Interviewer: The target is an SIS domain-containing protein from Lactobacillus.

Target sequence: LRNHSSLHKLFYSLVIVISNSGETKRLAKLCIQAKKNNGDILSFVGNSNSTIAKNSSLAISSDTFNPSSFDSHYPQLFFGLTLIDFELLMSYFLSK

Starting binder: SDEEYVIFFSRPAKKGDKGAKEAEEEYFELAEDLREEAEEVIIVRFEDKNGNVYFILALRFEDD

Predicted structure:
Amino acid sequence: LRNHSSLHKLFYSLVIVISNSGETKRLAKLCIQAKKNNGDILSFVGNSNSTIAKNSSLAISSDTFNPSSFDSHYPQLFFGLTLIDFELLMSYFLSK
Amino acid sequence: SDEEYVIFFSRPAKKGDKGAKEAEEEYFELAEDLREEAEEVIIVRFEDKNGNVYFILALRFEDD
Repeated sequence: LRNHSSLHKLFYSLVIVISNSGETKRLAKLCIQAKKNNGDILSFVGNSNSTIAKNSSLAISSDTFNPSSFDSHYPQLFFGLTLIDFELLMSYFLSK
Repeated sequence: SDEEYVIFFSRPAKKGDKGAKEAEEEYFELAEDLREEAEEVIIVRFEDKNGNVYFILALRFEDD
């Protein structure tokens, strides 16, 4: 993600981002850049008010990350719920 | 530390077209560039039943 010209080439399609906090600096910058390039971003986050969520075309939040709490950052639950969400989305699209 | 993922999907192109070869070259080149930054880099080539080719680049990161 250090090379902006390579990132520019990548953003002509769909990007899926998975981050419980939704605040990792490198991923937030990627989302902002992809949005500027009219790229479609689907994110799975643990906090719907996160920077990544706000810069996504669609954000799905499991509400597993509370930024105001020291230890309410349920990463195992986050990935479990995200896997279920992904399976449900795929099942829905394949059944149409 | 939490794990994070980014997955890129290329625009579809017909098998054998210049666009499909360009996408292949771009995605494999980027995968090599990113191997030093990511904990894991996976690149996959899909071909659907209509002859369209897709490249998926999946990256796993750990928080600093």

Designer: All structures and binding effects here are computed, not measured.

Interviewer: What happens with tryptophan in place of the binder's Phe8 and aspartate in place of its Glu26?

Designer: Phe8, on the first strand, touches target Leu10 and Val15; Glu26, on the helix, touches target Lys9. The variant underperforms in silico. The tryptophan meets target Tyr12, Val15 and Leu30, while the aspartate only grazes Leu10. Either the added bulk or the shortened reach could be responsible.

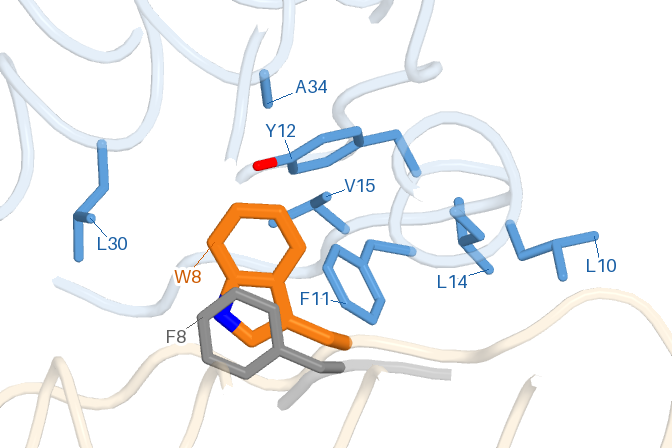
Tryptophan (orange) in place of Phe8 (gray), with target Leu10, Tyr12, Val15 and Leu30 (blue). Here and below, any dashes link polar atoms that lie close in one sampled model; the description keeps to bonds found in a majority of the models.

Interviewer: And glutamine in place of binder Ile7?

Designer: Ile7 pairs backbone to backbone with target Ile16. The mutation is predicted to be severely damaging, leaving no reliable binding arrangement. Glutamine may suit this hydrophobic strand pairing poorly.

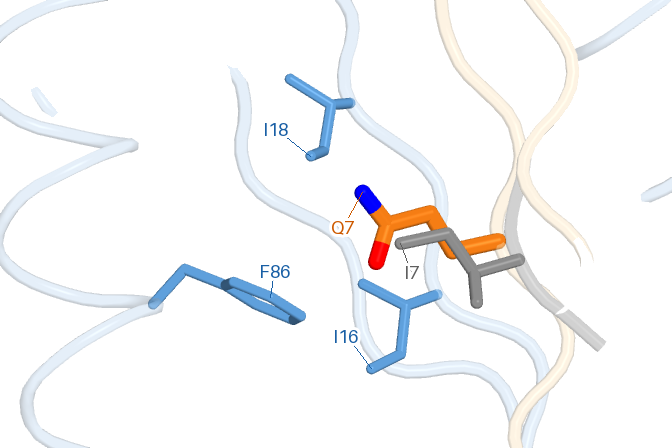
Glutamine in place of Ile7, near target Ile16, Ile18 and Phe86.

Interviewer: What about lysine in place of binder Glu4, with tyrosine in place of Phe9?

Designer: Glu4 hydrogen-bonds to target Ser19 and Thr24; Phe9 pairs with target Leu14 and touches Ile16. The modelled interface deteriorates sharply, and the binder's placement becomes uncertain. Lysine cannot accept hydrogen bonds as glutamate does, though this variant alone cannot assign blame.

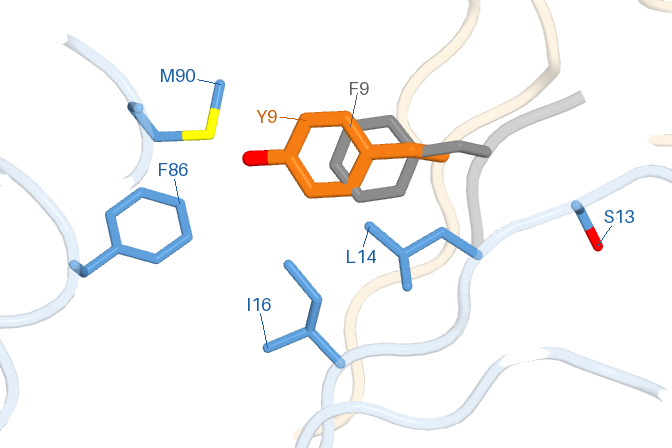
Tyrosine in place of Phe9, near target Leu14, Ile16 and Phe86.

Interviewer: Lysine in place of Glu37, on the binder's helix?

Designer: Glu37 hydrogen-bonds to the backbone of target Leu1. The charge reversal is predicted to be tolerated, without gain. Lysine finds no lasting partner, suggesting that bond matters little.

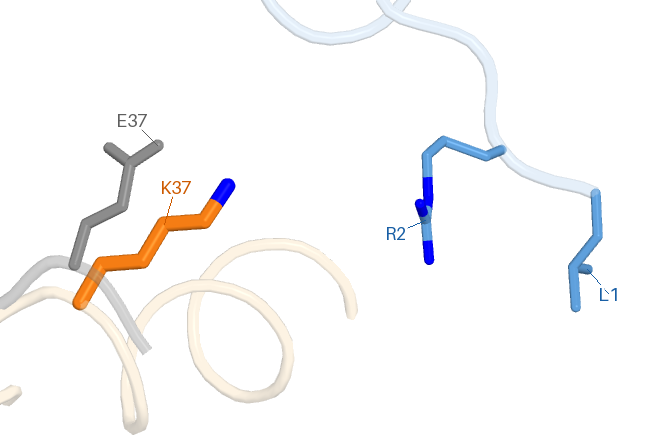
Lysine in place of Glu37, near target Leu1 and Arg2.

Interviewer: Suppose the binder has tryptophan in place of both Ile7 and Phe8?

Designer: Ile7 pairs with target Ile16, and Phe8 rests against target Leu10 and Val15. This is expected to hurt badly. No dependable complex emerges; two large rings may crowd the paired strands.

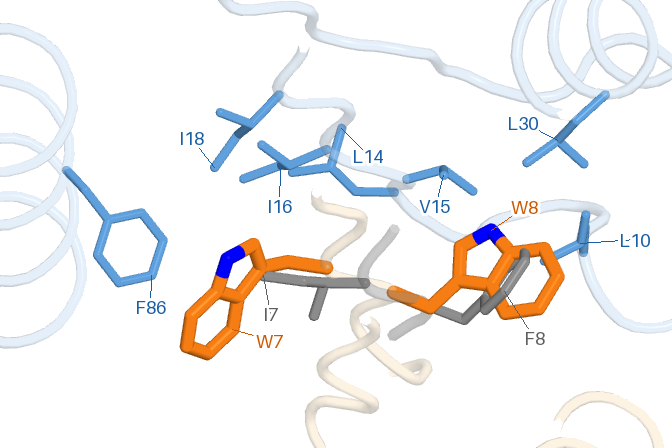
Tryptophan in place of Ile7 and Phe8, near target Leu10, Val15 and Ile16.

Interviewer: And serine in place of binder Leu57?

Designer: Leu57, on the third strand, has no consistent contact with the target. The variant underperforms heavily in silico and cannot be placed reliably. Contacts don't explain this; perhaps the leucine supports the binder's own core.

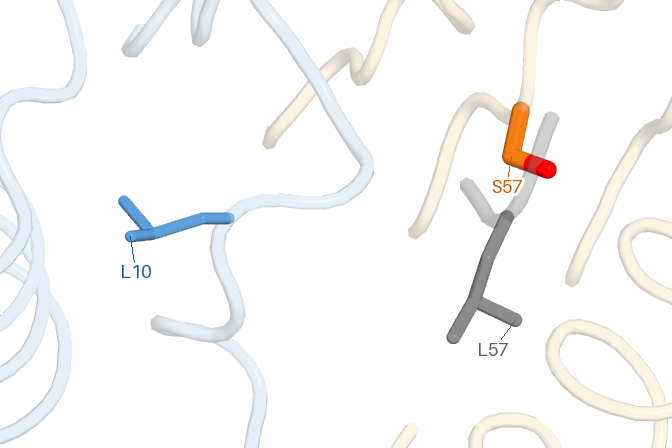
Serine in place of Leu57, with target Leu10.

Interviewer: Isoleucine in place of binder Leu30?

Designer: This helix residue leans on target Leu10. The modelled interface holds steady. Isoleucine keeps that contact, probably because it is similarly sized and hydrophobic.

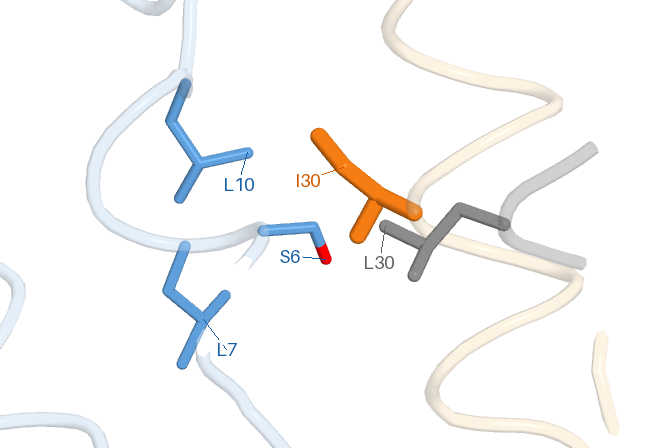
Isoleucine in place of binder Leu30, near target Ser6, Leu7 and Leu10.

Interviewer: What if tyrosine in place of binder Phe9 comes with serine in place of Asp64?

Designer: Phe9 contacts target Leu14 and Ile16, and the terminal Asp64 forms a salt bridge with target Arg26. The pair is predicted to be tolerated, leaving the starting design as the running best. Tyrosine retains its predecessor's contacts. The bridge disappears, as does binder Phe8 and Tyr27's packing against target Leu10, but binder Asp33 bridges to target Arg2. This points to lysine at position 4 as the likelier cause of the earlier loss.

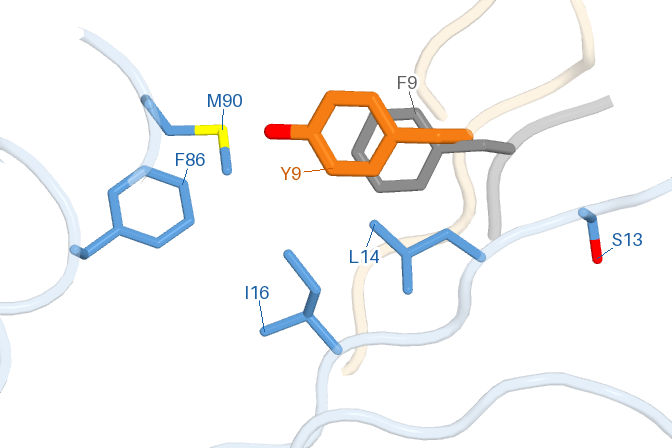
Tyrosine in place of Phe9, beside target Ser13, Leu14 and Ile16.

Interviewer: How about glutamate in place of binder Ser10 and asparagine in place of Phe61?

Designer: Ser10, in a loop, makes a backbone hydrogen bond to target Ser13. Phe61, on the third strand, lies against target Leu1, Arg26 and Leu27. The combination is predicted to be very damaging, with no trustworthy docked position. Losing aromatic packing is a plausible cause, but so is the new charge.

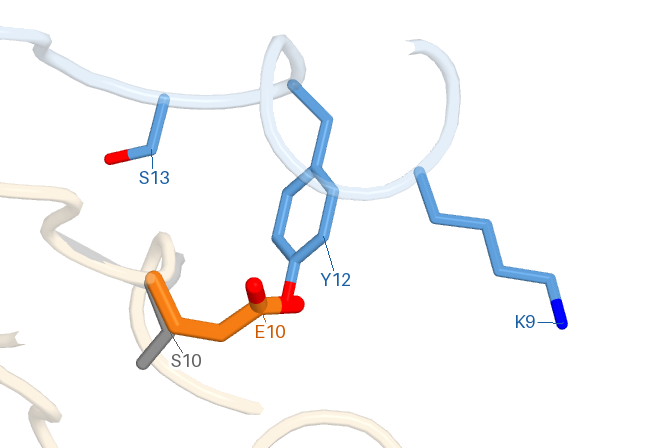
Glutamate in place of Ser10, overlaid on the earlier design's pose, near target Lys9, Tyr12 and Ser13.

Interviewer: Asparagine in place of binder Glu4, with valine in place of Leu30?

Designer: Glu4 bonds to target Ser19 and Thr24, and binder Leu30 touches target Leu10. This variant outperforms the start in silico and becomes the running best. Asparagine keeps both hydrogen bonds, and valine touches target Ser6 as well as Leu10. Binder Arg11 gains a salt bridge to target Asp40, and binder Tyr27 a hydrogen bond to target Ser13. Shorter side chains may let the binder settle better, though neither mutation is isolated.

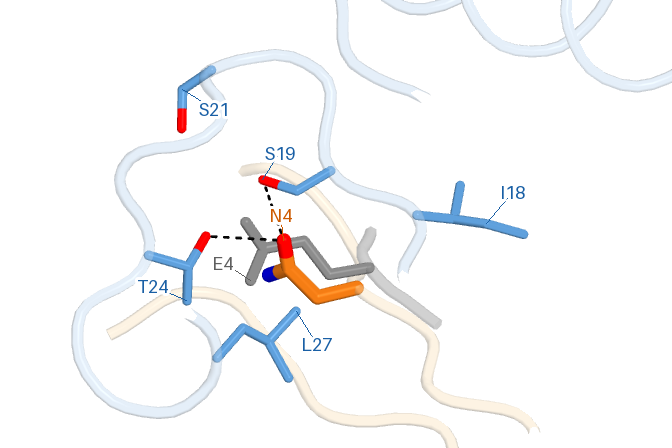
Asparagine in place of Glu4, near target Ser19, Thr24 and Leu27.

Interviewer: On that background, isoleucine in place of binder Phe9?

Designer: Phe9 pairs with target Leu14 and packs against it and Ile16. The mutation is expected to help, and it joins the running best. Isoleucine keeps the Leu14 contacts but loses Ile16, so contacts don't explain the gain. Its branched shape may favor the strand conformation.

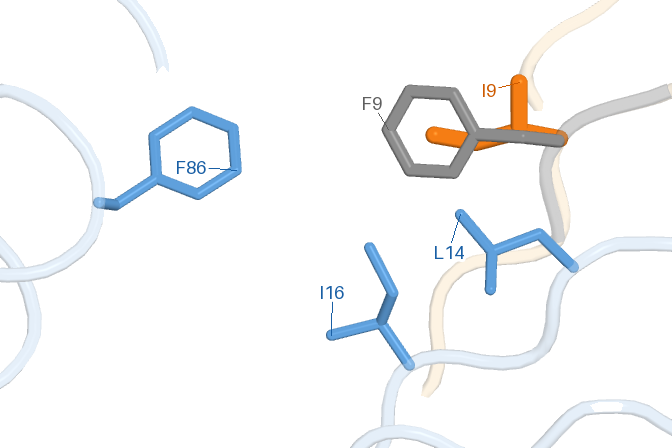
Isoleucine in place of Phe9, near target Leu14, Ile16 and Phe86.

Interviewer: Aspartate in place of binder Asn4, and tyrosine in place of Leu34?

Designer: Asn4 now bonds to target Thr24 and touches Leu27; Leu34, on the helix, meets target Leu7. The modelled interface improves, and both mutations carry forward. Aspartate bonds to target Ser19 and Thr24, while tyrosine stays against Leu7. Among other shifts, binder Ile9 adds backbone pairing with target Ser13, and binder Glu29 loses a salt bridge to target Lys9. A short carboxylate may suit the two hydroxyls, but tyrosine could contribute too.

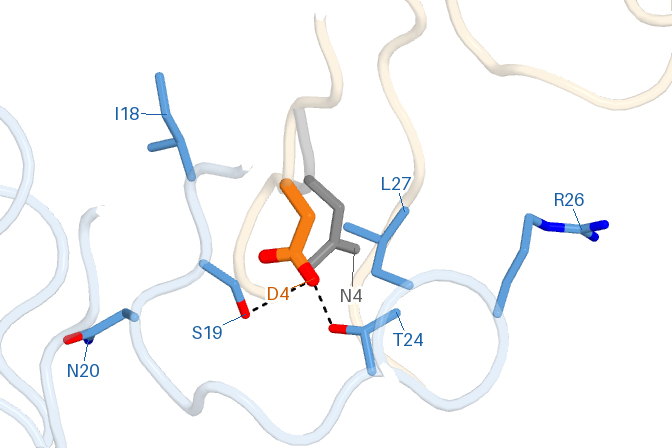
Aspartate in place of Asn4, near target Ser19, Thr24 and Leu27.

Interviewer: Histidine in place of binder Tyr34?

Designer: Tyr34 rests on target Leu7. The variant performs about equally in silico, so tyrosine stays. Histidine keeps that contact and bonds to the backbone of target Asn3, suggesting either ring can serve.

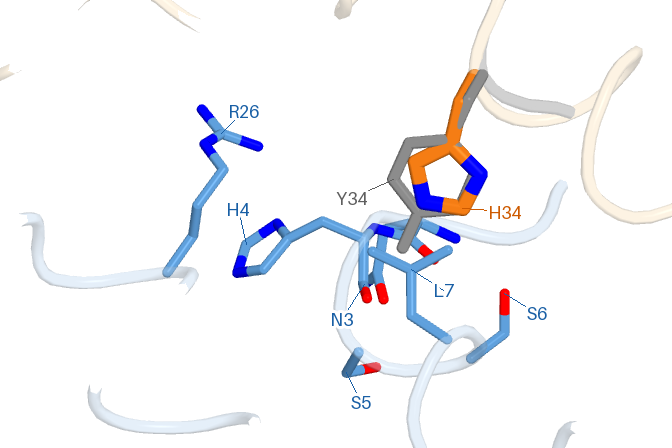
Histidine in place of Tyr34, near target Asn3 and Leu7.

Interviewer: And histidine in place of binder Tyr34 together with leucine in place of Asp4?

Designer: Tyr34 touches target Leu7, and Asp4 bonds to target Ser19 and Thr24. The modelled interface deteriorates greatly. Leucine retains only packing against target Leu27, histidine scarcely reaches Leu7, and binder Ser10, Arg11 and Phe61 lose contacts. Since histidine alone is tolerated, leucine's inability to make those hydrogen bonds is the likely cause.

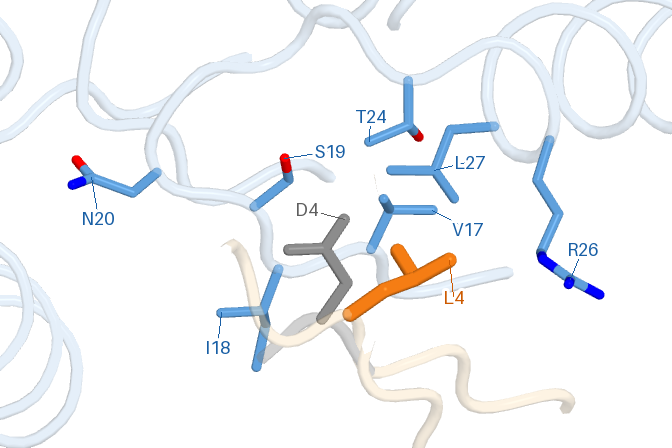
Leucine in place of Asp4, near target Ser19, Thr24 and Leu27.

Interviewer: What about aspartate in place of binder Glu26 and asparagine in place of Asp64?

Designer: Glu26 now touches target Leu10, while Asp64 contacts target Thr24 and bonds to the backbone of Lys25. The pair is expected neither to help nor to hurt, and is not kept. The new aspartate touches target Lys9 and bonds to Tyr12; asparagine has no stable partner. Gains and losses may cancel, and tryptophan looks the likelier problem in the first variant.

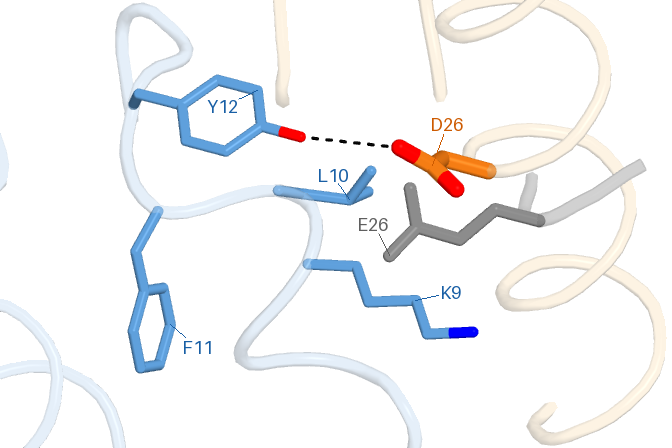
Aspartate in place of Glu26, near target Lys9, Leu10 and Tyr12.

Interviewer: Methionine in place of binder Ile7, with tyrosine in place of Phe61?

Designer: Ile7 pairs with and packs against target Ile16; Phe61 covers target Arg26 and Leu27. This underperforms the running best in silico. Those contacts persist and methionine also reaches target Phe86, but binder Asp4, Phe8 and Arg11 lose contacts. Either mutation might nudge the strand out of its preferred fit.

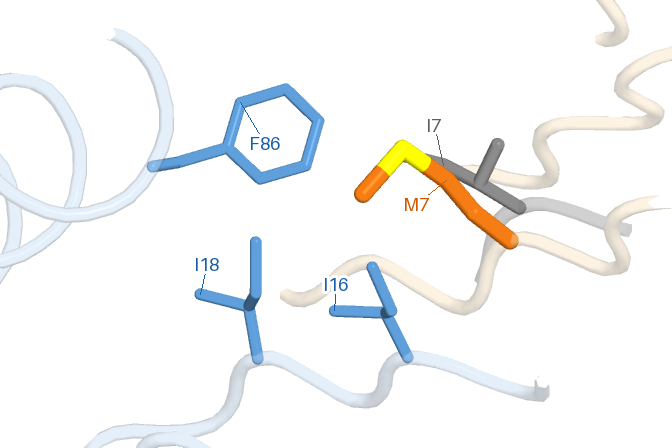
Methionine in place of Ile7, near target Ile16, Ile18 and Phe86.

Interviewer: Which design comes out best overall?

Designer: The binder carrying Asp4, Ile9, Val30 and Tyr34. It far outperforms the start in silico, and its interface is predicted with confidence.

Final binder: SDEDYVIFISRPAKKGDKGAKEAEEEYFEVAEDYREEAEEVIIVRFEDKNGNVYFILALRFEDD

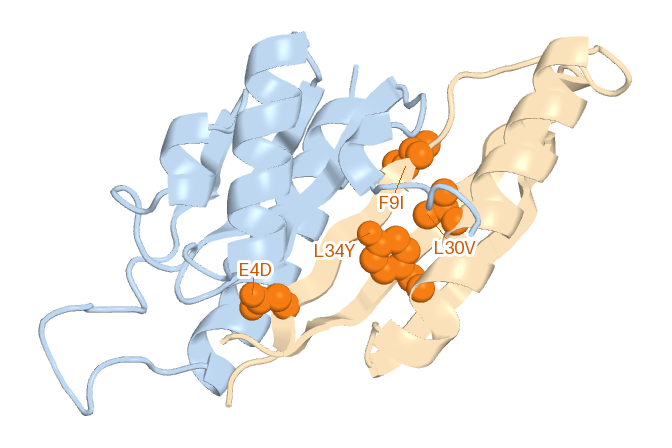
The final complex, with the target pale blue, the binder pale orange and side chains that differ from the start as orange spheres.

Interviewer: What does this target want from a binder?

Designer: The predictions favor a strand whose positions 5, 7 and 9 pair with the target's backbone from Ile18 to Ser13. Binder position 4 favors a hydrogen-bond acceptor for target Ser19 and Thr24, with aspartate in the best design. Isoleucine suits positions 7 and 9, and phenylalanine at 8 fits the hydrophobic patch around target Leu10 and Val15.

Around that strand, the favored binder has an aliphatic residue at 30 against target Leu10, tyrosine or histidine at 34 against target Leu7, and phenylalanine at 61 against target Arg26 and Leu27. Binder positions 26, 37 and 64 appear more forgiving.

The predictions argue against glutamine at 7, serine at 57 and, very likely, leucine or lysine at 4. Tryptophan at 7 or 8, methionine at 7, glutamate at 10, and asparagine or tyrosine at 61 are also suspect, though each appears only alongside another mutation.